# Side-chain replacements in an antibody Fv against a PilZ domain protein

The target was a PilZ domain-containing protein from Pseudovibrio: MSESDSATETSERRRVRRRRTLKEGRIVFASQSMVFDCVIRDLSDFGARLKMETTIDIPDEFTLYLVHLRQRVQTEVRWRTADTLGVEFVGEKETVSSLMKI

The starting Fv had a heavy chain (HC) and a light chain (LC), each numbered sequentially: VH: QVQLVESGGGVVRPGRSLRLSCAASGFTFSKHAMNWVRQAPGKGLEWVAYINARGPFTYYRDSVKGRFTISRDDSKNTLYLQMNSLRTEDTAVYYCARVGELETPSGIYYLAIDVWGLGTTVTVSS VL: DIVMTQSPLSLSVTPGEPASISCRSSQSLVDMGGLSLLDWYLQKPGHSPQLLIYLVSNRASGVPDRFSGSGSGTEYTLKISRVEAEDVGVYYCMQHRLGSSTFGQGTKLEIK

Predicted structure:
């Protein structure tokens, strides 16, 4: 194994792959006055699994911003745990092209 | 004691309108999403409409979109269904149904219909 | 729309004997978290429906332990280990995976 070249290149590929799989979400409700960050663990056309520090204070419906895709969608909670939401999307995802803050 | 009581049903001709009400008591109404579910005579249950806690998000079965409007007045603990352009196939008992939070042993808090009203009968006939 | 199909549509059972009701969905009810969003309701004669089983296998408050639910994907089963006279009525499965709810056709349970 070429220790210096091989190890350095492999380490860089692992860091890049981790960045590419990170999916940032933002939960917005109360007429955009409330914003919570989350991690999108799983995503499909129909729903998602969202991870966060706590699910306390997050309502059963909100707008979800899919930050890396520049999209948003109306979202309904189907179940939750202390740190996870299982959600379903209502309607179509729409592109966020406005300068309106998420 | 949790209770849901529907009213406003009746007999009407096709093309007319009715407004159903559902009076809620025994719980904090504004914290619960609500549904209307109907049952035609001798038939099974059919979901009609949904409104989230506090509003304003609403969803409808395809056959009633544009004709029915679900709404709520949290200050009066009351759910409504405005039914316009009624058709004979809308004939049913209409139930108001509450979404509750149900815990599993594994610590999942699941949202499902947990309480049903008594029903009110709507008959649409020529 | 997800079509929910129950089998049998009618069931006549001797008191004390088991009963089994099947529910099949036209597509998987499993969400992104690996949970199947399926519930069971009982409508006793002359009464409003009542929640029986939620999230496939969890009994609602006050539901006897002779009732159990199982399944995943597109196939789900409600079982009654020993049917009693008070169990008569129509049983419905219900899904709400895709933002709208659909019920099965119902299974009428009678005592033989």

Nothing here was measured; structures and outcomes alike came from computational prediction.

## HC F57M and LC M32A

We begin with HC F57M plus LC M32A, a mutant expected to be a much stronger binder than the starting design. In CDR-H2, HC Phe57 had rested against target Glu61 and Gln74, whereas methionine only grazed Val90. Nearby, HC Tyr59 gained a hydrogen bond to target Glu76. In CDR-L1, LC Met32 had spread across target Asp42, Leu43, Ser44 and Ala48, while alanine sat against Gly47 and Ala48.

A short side chain may have fitted that surface more easily, but neither replacement could be credited alone. This mutant became the template, the best design so far and the base for further changes.

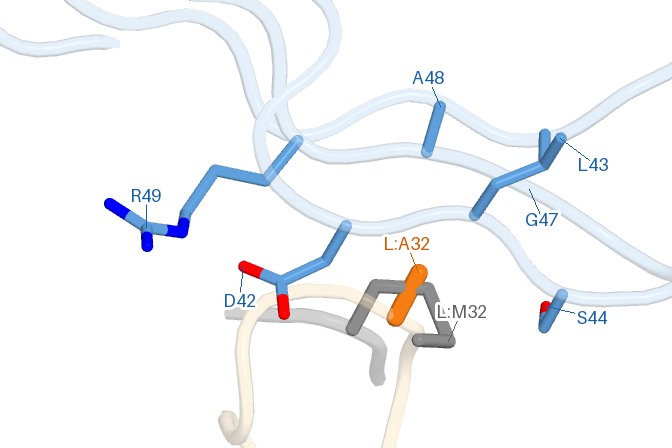
LC M32A, with the old side chain in gray, the new one in orange, and target residues including Asp42, Gly47 and Ala48 in blue. Only one of the repeated predictions is pictured each time, with dashes for its possible hydrogen bonds; some don't hold up in repeat predictions, and the text doesn't count them.

## HC Y50F and LC L37S

With HC Y50F and LC L37S, predicted binding was far weaker than for the template. Losing the hydroxyl of HC Tyr50, in CDR-H2, turned a hydrogen bond with target Glu76 into simple contact. In CDR-L1, serine hardly reached target Arg78, which LC Leu37 had leaned against. HC Leu111 also lost its packing with target Val77 and Arg78. Either replacement could have been responsible, and neither was kept.

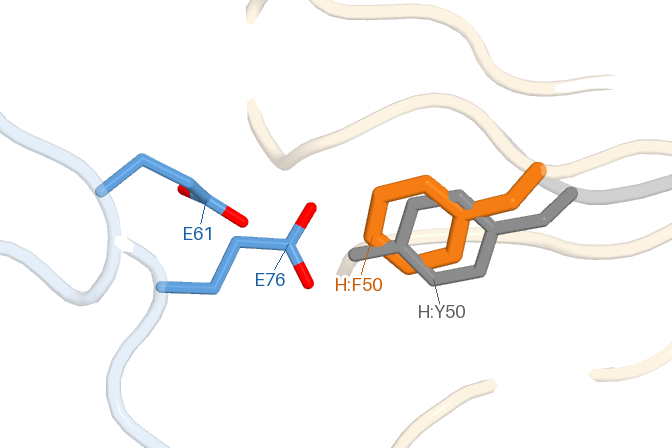
HC Y50F beside target Glu61 and Glu76.

## HC N52K

HC N52K, in CDR-H2, was expected to leave affinity about the same. Lysine lay against target Glu61, as asparagine had, without forming a salt bridge. HC Tyr50 and Tyr59 both lost their hydrogen bonds to target Glu76, suggesting that those bonds were not essential. The template kept asparagine.

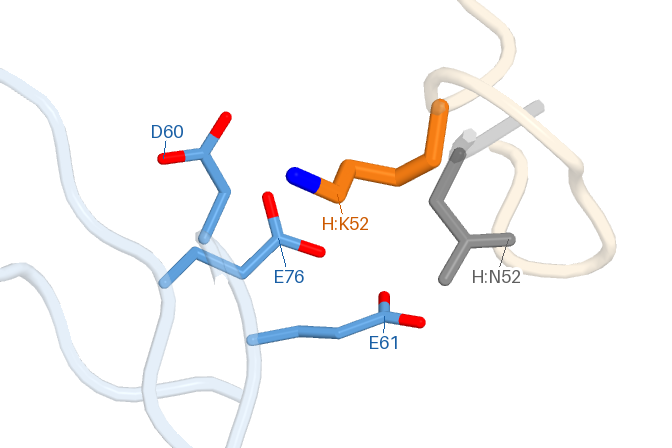
HC N52K with target Asp60, Glu61 and Glu76.

## HC I108L and LC A32L

Pairing HC I108L with LC A32L was expected to reduce affinity sharply. In CDR-H3, HC Leu108 preserved the contact with target Trp79 and added Thr81. LC Leu32 covered the same target residues as the original methionine, and HC Tyr59 lost its bond to target Glu76. Renewed bulk at LC position 32 was a plausible cause, though it was not tested alone. The template stood.

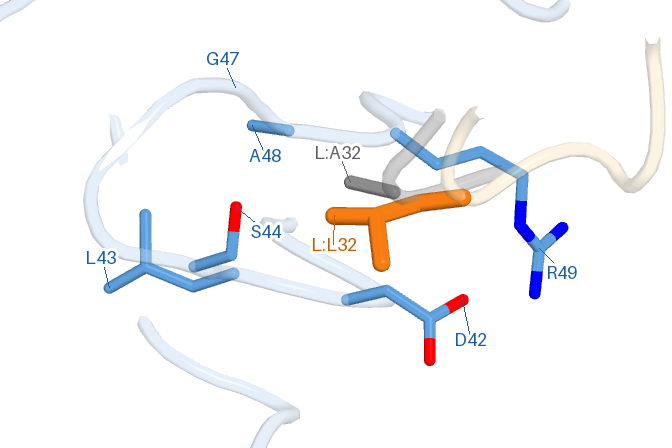
LC A32L near target Asp42, Leu43, Ser44 and Ala48.

## HC I108V and HC Y109G

For HC I108V with HC Y109G, both in CDR-H3, the predicted effect was strongly negative. In the template, HC Ile108 lay against target Trp79, and HC Tyr109 shared a backbone-to-backbone hydrogen bond with target Arg80. The mutant could not be placed reliably, so its contacts were unknown. Valine offers less surface and glycine may have loosened the loop, but that was only an inference. Both were dropped.

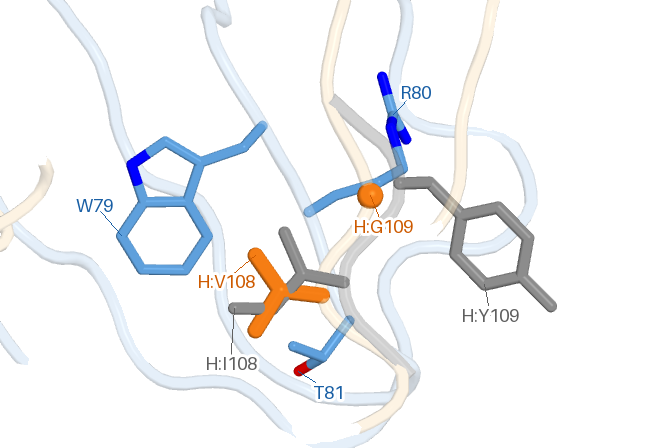
HC I108V and HC Y109G, overlaid on the template's pose, with target Trp79, Arg80 and Thr81.

## HC Y50K

Predicted binding was essentially unchanged by HC Y50K. Tyrosine's hydrogen bond to target Glu76 became a salt bridge, but the lysine also came close to the positive charge of target Arg78. Attraction and repulsion may have cancelled. Tyrosine stayed in the template.

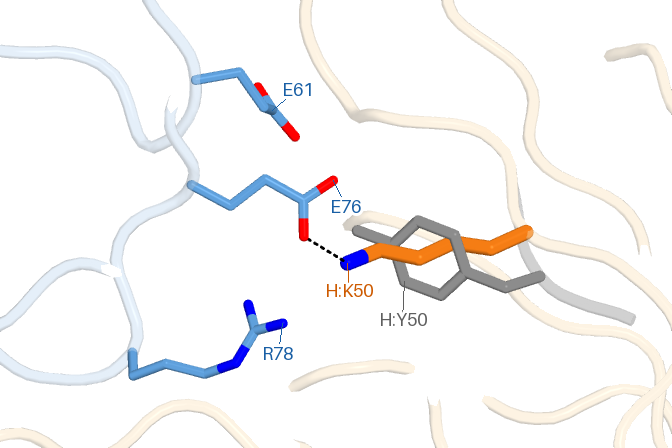
HC Y50K among target Glu61, Glu76 and Arg78.

## HC G107T and LC A32Q

The mutant carrying HC G107T and LC A32Q was expected to be a far weaker binder. HC Gly107, in CDR-H3, had brushed target Arg80 and Thr81, while LC Ala32 had nestled against target Gly47 and Ala48. Both replacements added bulk, so crowding was possible, but no dependable binding arrangement emerged to show it. Neither was retained.

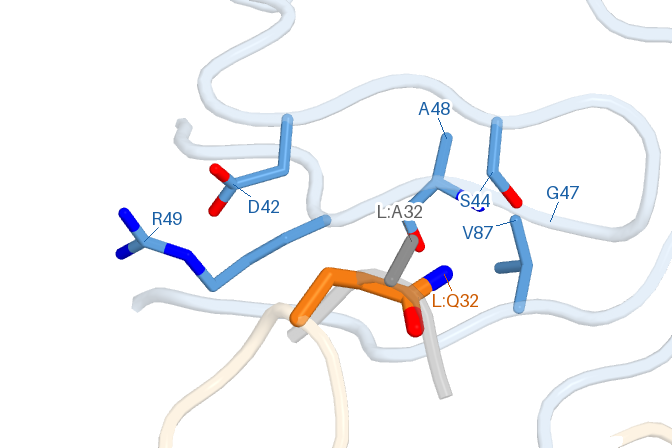
LC A32Q with target Asp42, Gly47, Ala48 and Val87.

## HC E101S and LC A32K

Together, HC E101S and LC A32K had a large negative predicted effect. HC Glu101, in CDR-H3, had made only marginal contact with target Arg80, and the mutant's position on the target was too uncertain to interpret. Leucine, glutamine and lysine at LC position 32 had now all accompanied steep predicted losses. That suggested a preference for a small residue, although each came with a second replacement. The template was unchanged.

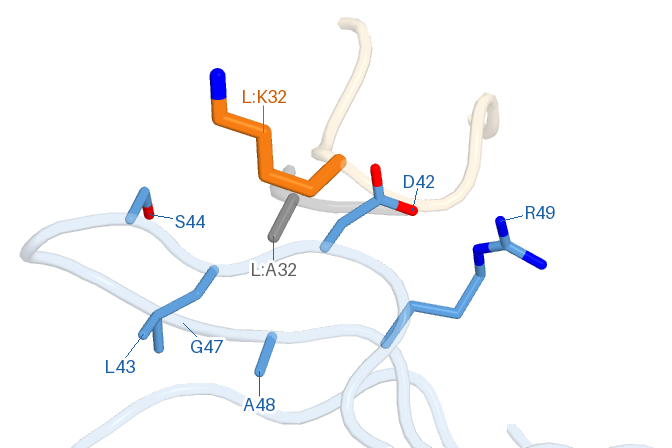
LC A32K beside target Asp42, Ser44, Gly47 and Ala48.

## LC H96M

LC H96M, in CDR-L3, was expected to enhance affinity. Histidine had only skimmed target Arg78 and Glu88. Methionine settled against Arg78 and hydrogen-bonded to it through the backbone, and HC Leu111 gained a backbone bond to the same target residue. The flexible, nonpolar side chain may have accommodated arginine's long stem better than a rigid ring did. This mutant became the template.

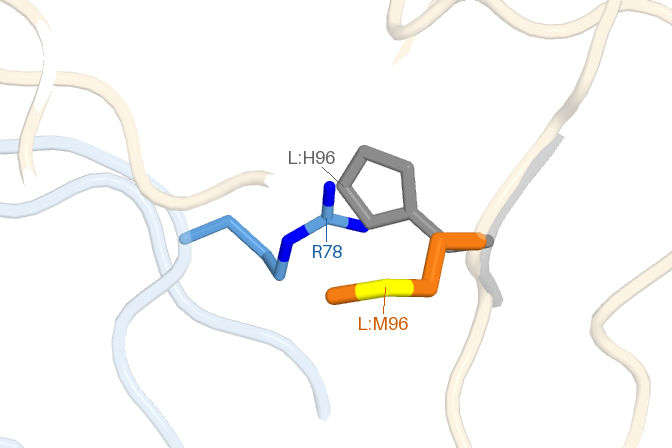
LC H96M next to target Arg78.

## LC R97K

The predicted effect of LC R97K, one position along, was neutral. Arginine had formed a salt bridge with target Glu88, whereas lysine made only glancing contact with target Phe46, Arg78 and Glu88. LC Leu98 picked up contact with target Glu88, perhaps compensating. The template kept arginine.

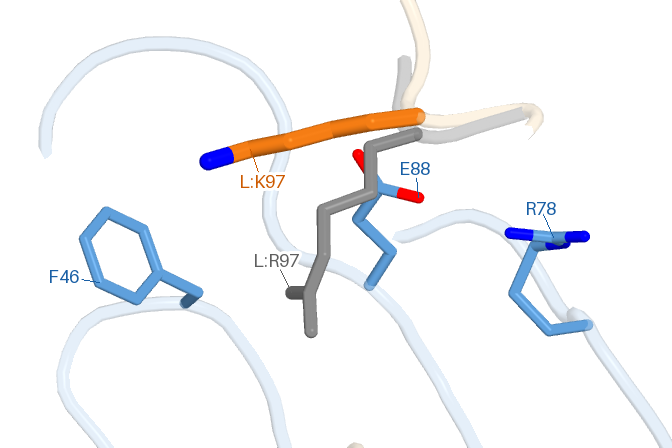
LC R97K with target Phe46, Arg78 and Glu88.

## HC N52H and LC V30E

HC N52H combined with LC V30E was expected to bind about as well as the template. Histidine took over asparagine's contact with target Glu61, and neither valine nor glutamate at LC position 30, in CDR-L1, engaged the target consistently. The pair was not carried forward.

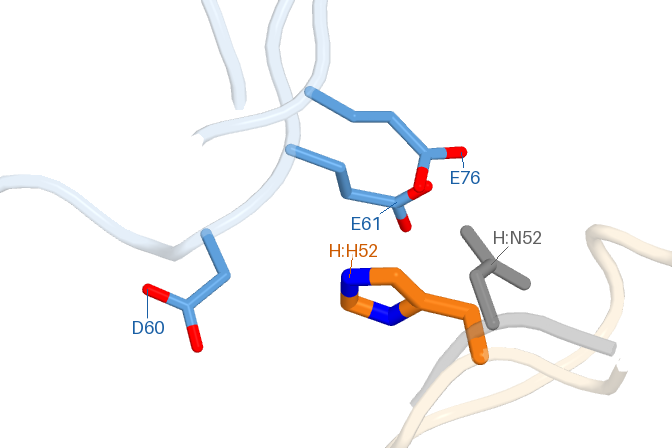
HC N52H near target Asp60, Glu61 and Glu76.

## HC A53R

HC A53R, in CDR-H2, made no appreciable difference to predicted binding. Alanine's backbone hydrogen bond to target Glu61 gave way to contact with Asp60 and Glu61, including a salt bridge to Asp60. HC Asn52 also gained a hydrogen bond to target Glu76. The contacts did not explain the lack of benefit, and alanine remained.

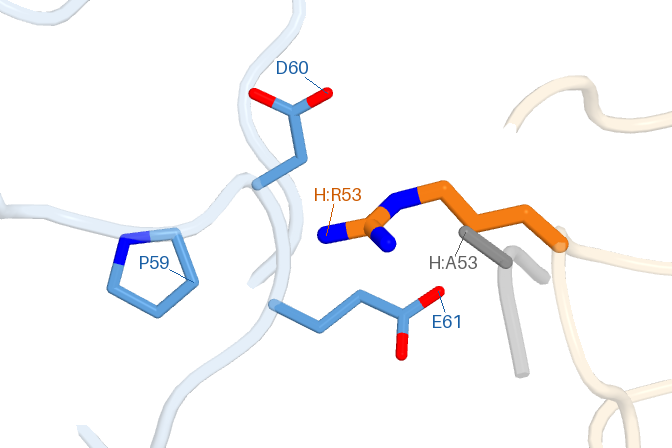
HC A53R alongside target Pro59, Asp60 and Glu61.

## LC G33A

With LC G33A, in CDR-L1, predicted affinity held level. The added methyl group firmed up faint contacts with target Arg49 and Trp79, but HC Leu111 lost a backbone bond to target Arg78, possibly offsetting the gain. Glycine was retained.

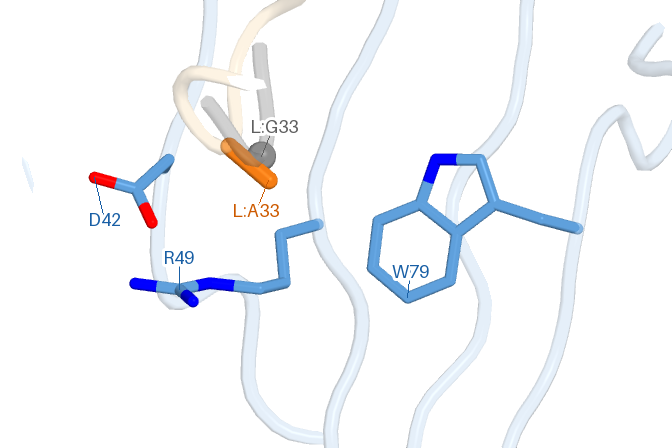
LC G33A with target Asp42, Arg49 and Trp79.

## HC L111R

Predicted binding was stronger with HC L111R, in CDR-H3. Leucine had lain against target Asp60 and Arg78, with backbone hydrogen bonds to the latter. Arginine preserved all of this, added salt bridges to target Asp60 and Glu76, and hydrogen-bonded to the backbone of target Val77. Its stem apparently did leucine's job while its charged tip satisfied the neighboring acids. This mutant became the template.

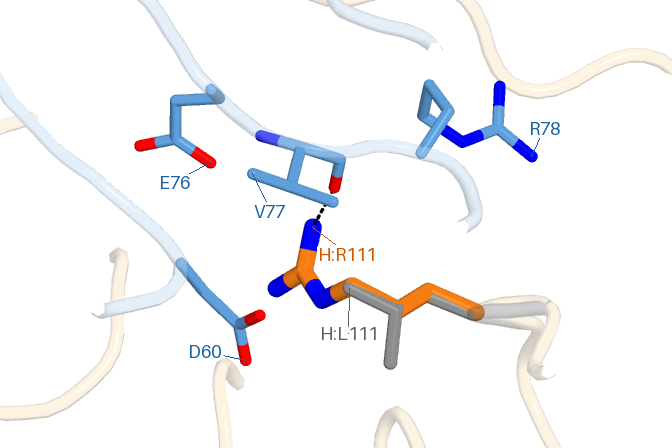
HC L111R among target Asp60, Glu76, Val77 and Arg78.

## HC P56T

HC P56T, in CDR-H2, was expected neither to enhance nor to reduce affinity. Proline had no persistent contact with the target, and threonine scarcely reached target Glu61, consistent with a position at the rim of the interface. Proline stayed.

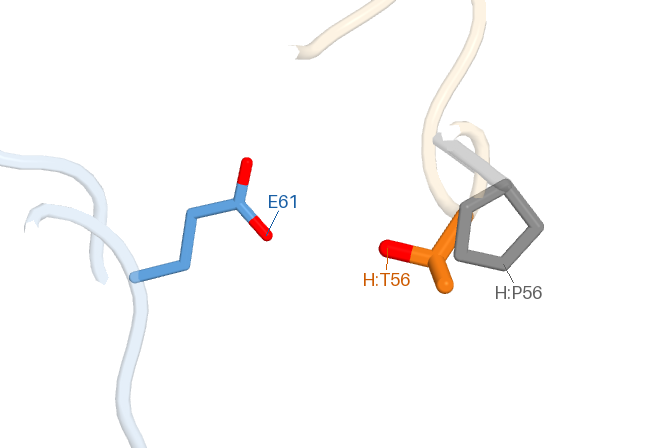
HC P56T near target Glu61, with the template overlaid on the mutant's pose.

## HC Y59I

The HC Y59I mutant was expected to be a comparable binder to the template. In CDR-H2, tyrosine had rested on target Val90, while isoleucine found no lasting partner. That contact was either dispensable or balanced by gains elsewhere, such as a hydrogen bond from HC Asn52 to target Glu76. The replacement was not adopted.

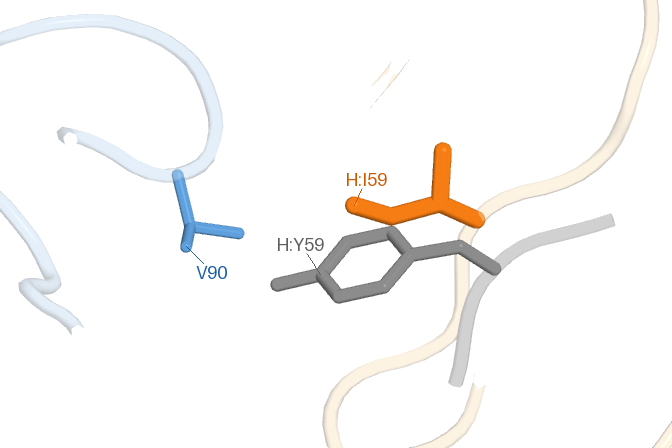
HC Y59I beside target Val90.

## HC F57M, HC L111R, LC M32A and LC H96M together

The best design of the series carried these four replacements and was expected to be a much stronger binder than the starting Fv. Its interface was modelled with confidence, and in it HC Met57 lay against target Glu61, Gln74 and Val90.

Its sequences were: VH: QVQLVESGGGVVRPGRSLRLSCAASGFTFSKHAMNWVRQAPGKGLEWVAYINARGPMTYYRDSVKGRFTISRDDSKNTLYLQMNSLRTEDTAVYYCARVGELETPSGIYYRAIDVWGLGTTVTVSS VL: DIVMTQSPLSLSVTPGEPASISCRSSQSLVDAGGLSLLDWYLQKPGHSPQLLIYLVSNRASGVPDRFSGSGSGTEYTLKISRVEAEDVGVYYCMQMRLGSSTFGQGTKLEIK

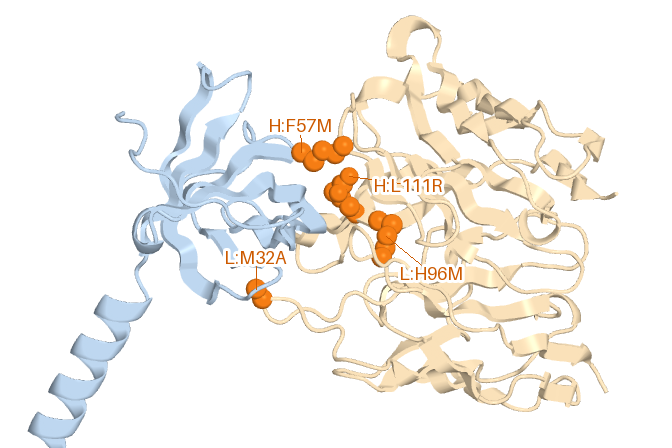
The whole complex, with the target in pale blue, the binder in pale orange, and the side chains differing from the start as orange spheres.

## What this target wanted from a binder

The predictions favored an interface centered on the target strand from Glu76 to Arg80. The clearest preferences, each tested alone, were arginine at HC position 111, bridging target Asp60 and Glu76, and methionine at LC position 96, beside target Arg78. Around them, HC Tyr109 and Arg111 bonded to the strand's backbone, the hydrophobic HC Ile108, HC Tyr110 and LC Leu35 surrounded target Trp79, and LC Leu37 supported target Arg78. At HC position 50, tyrosine and lysine served about equally as partners for target Glu76.

On evidence from paired replacements only, the predictions also favored a small residue at LC position 32, together with methionine at HC position 57. They disfavored long side chains at LC position 32, trimming HC Ile108 and Tyr109 together, and removing the HC Tyr50 hydroxyl while shortening LC Leu37. Extra positive charge in CDR-H2 brought no predicted gain; it helped at HC position 111, where it reached two acids and left the existing packing and backbone bonds intact.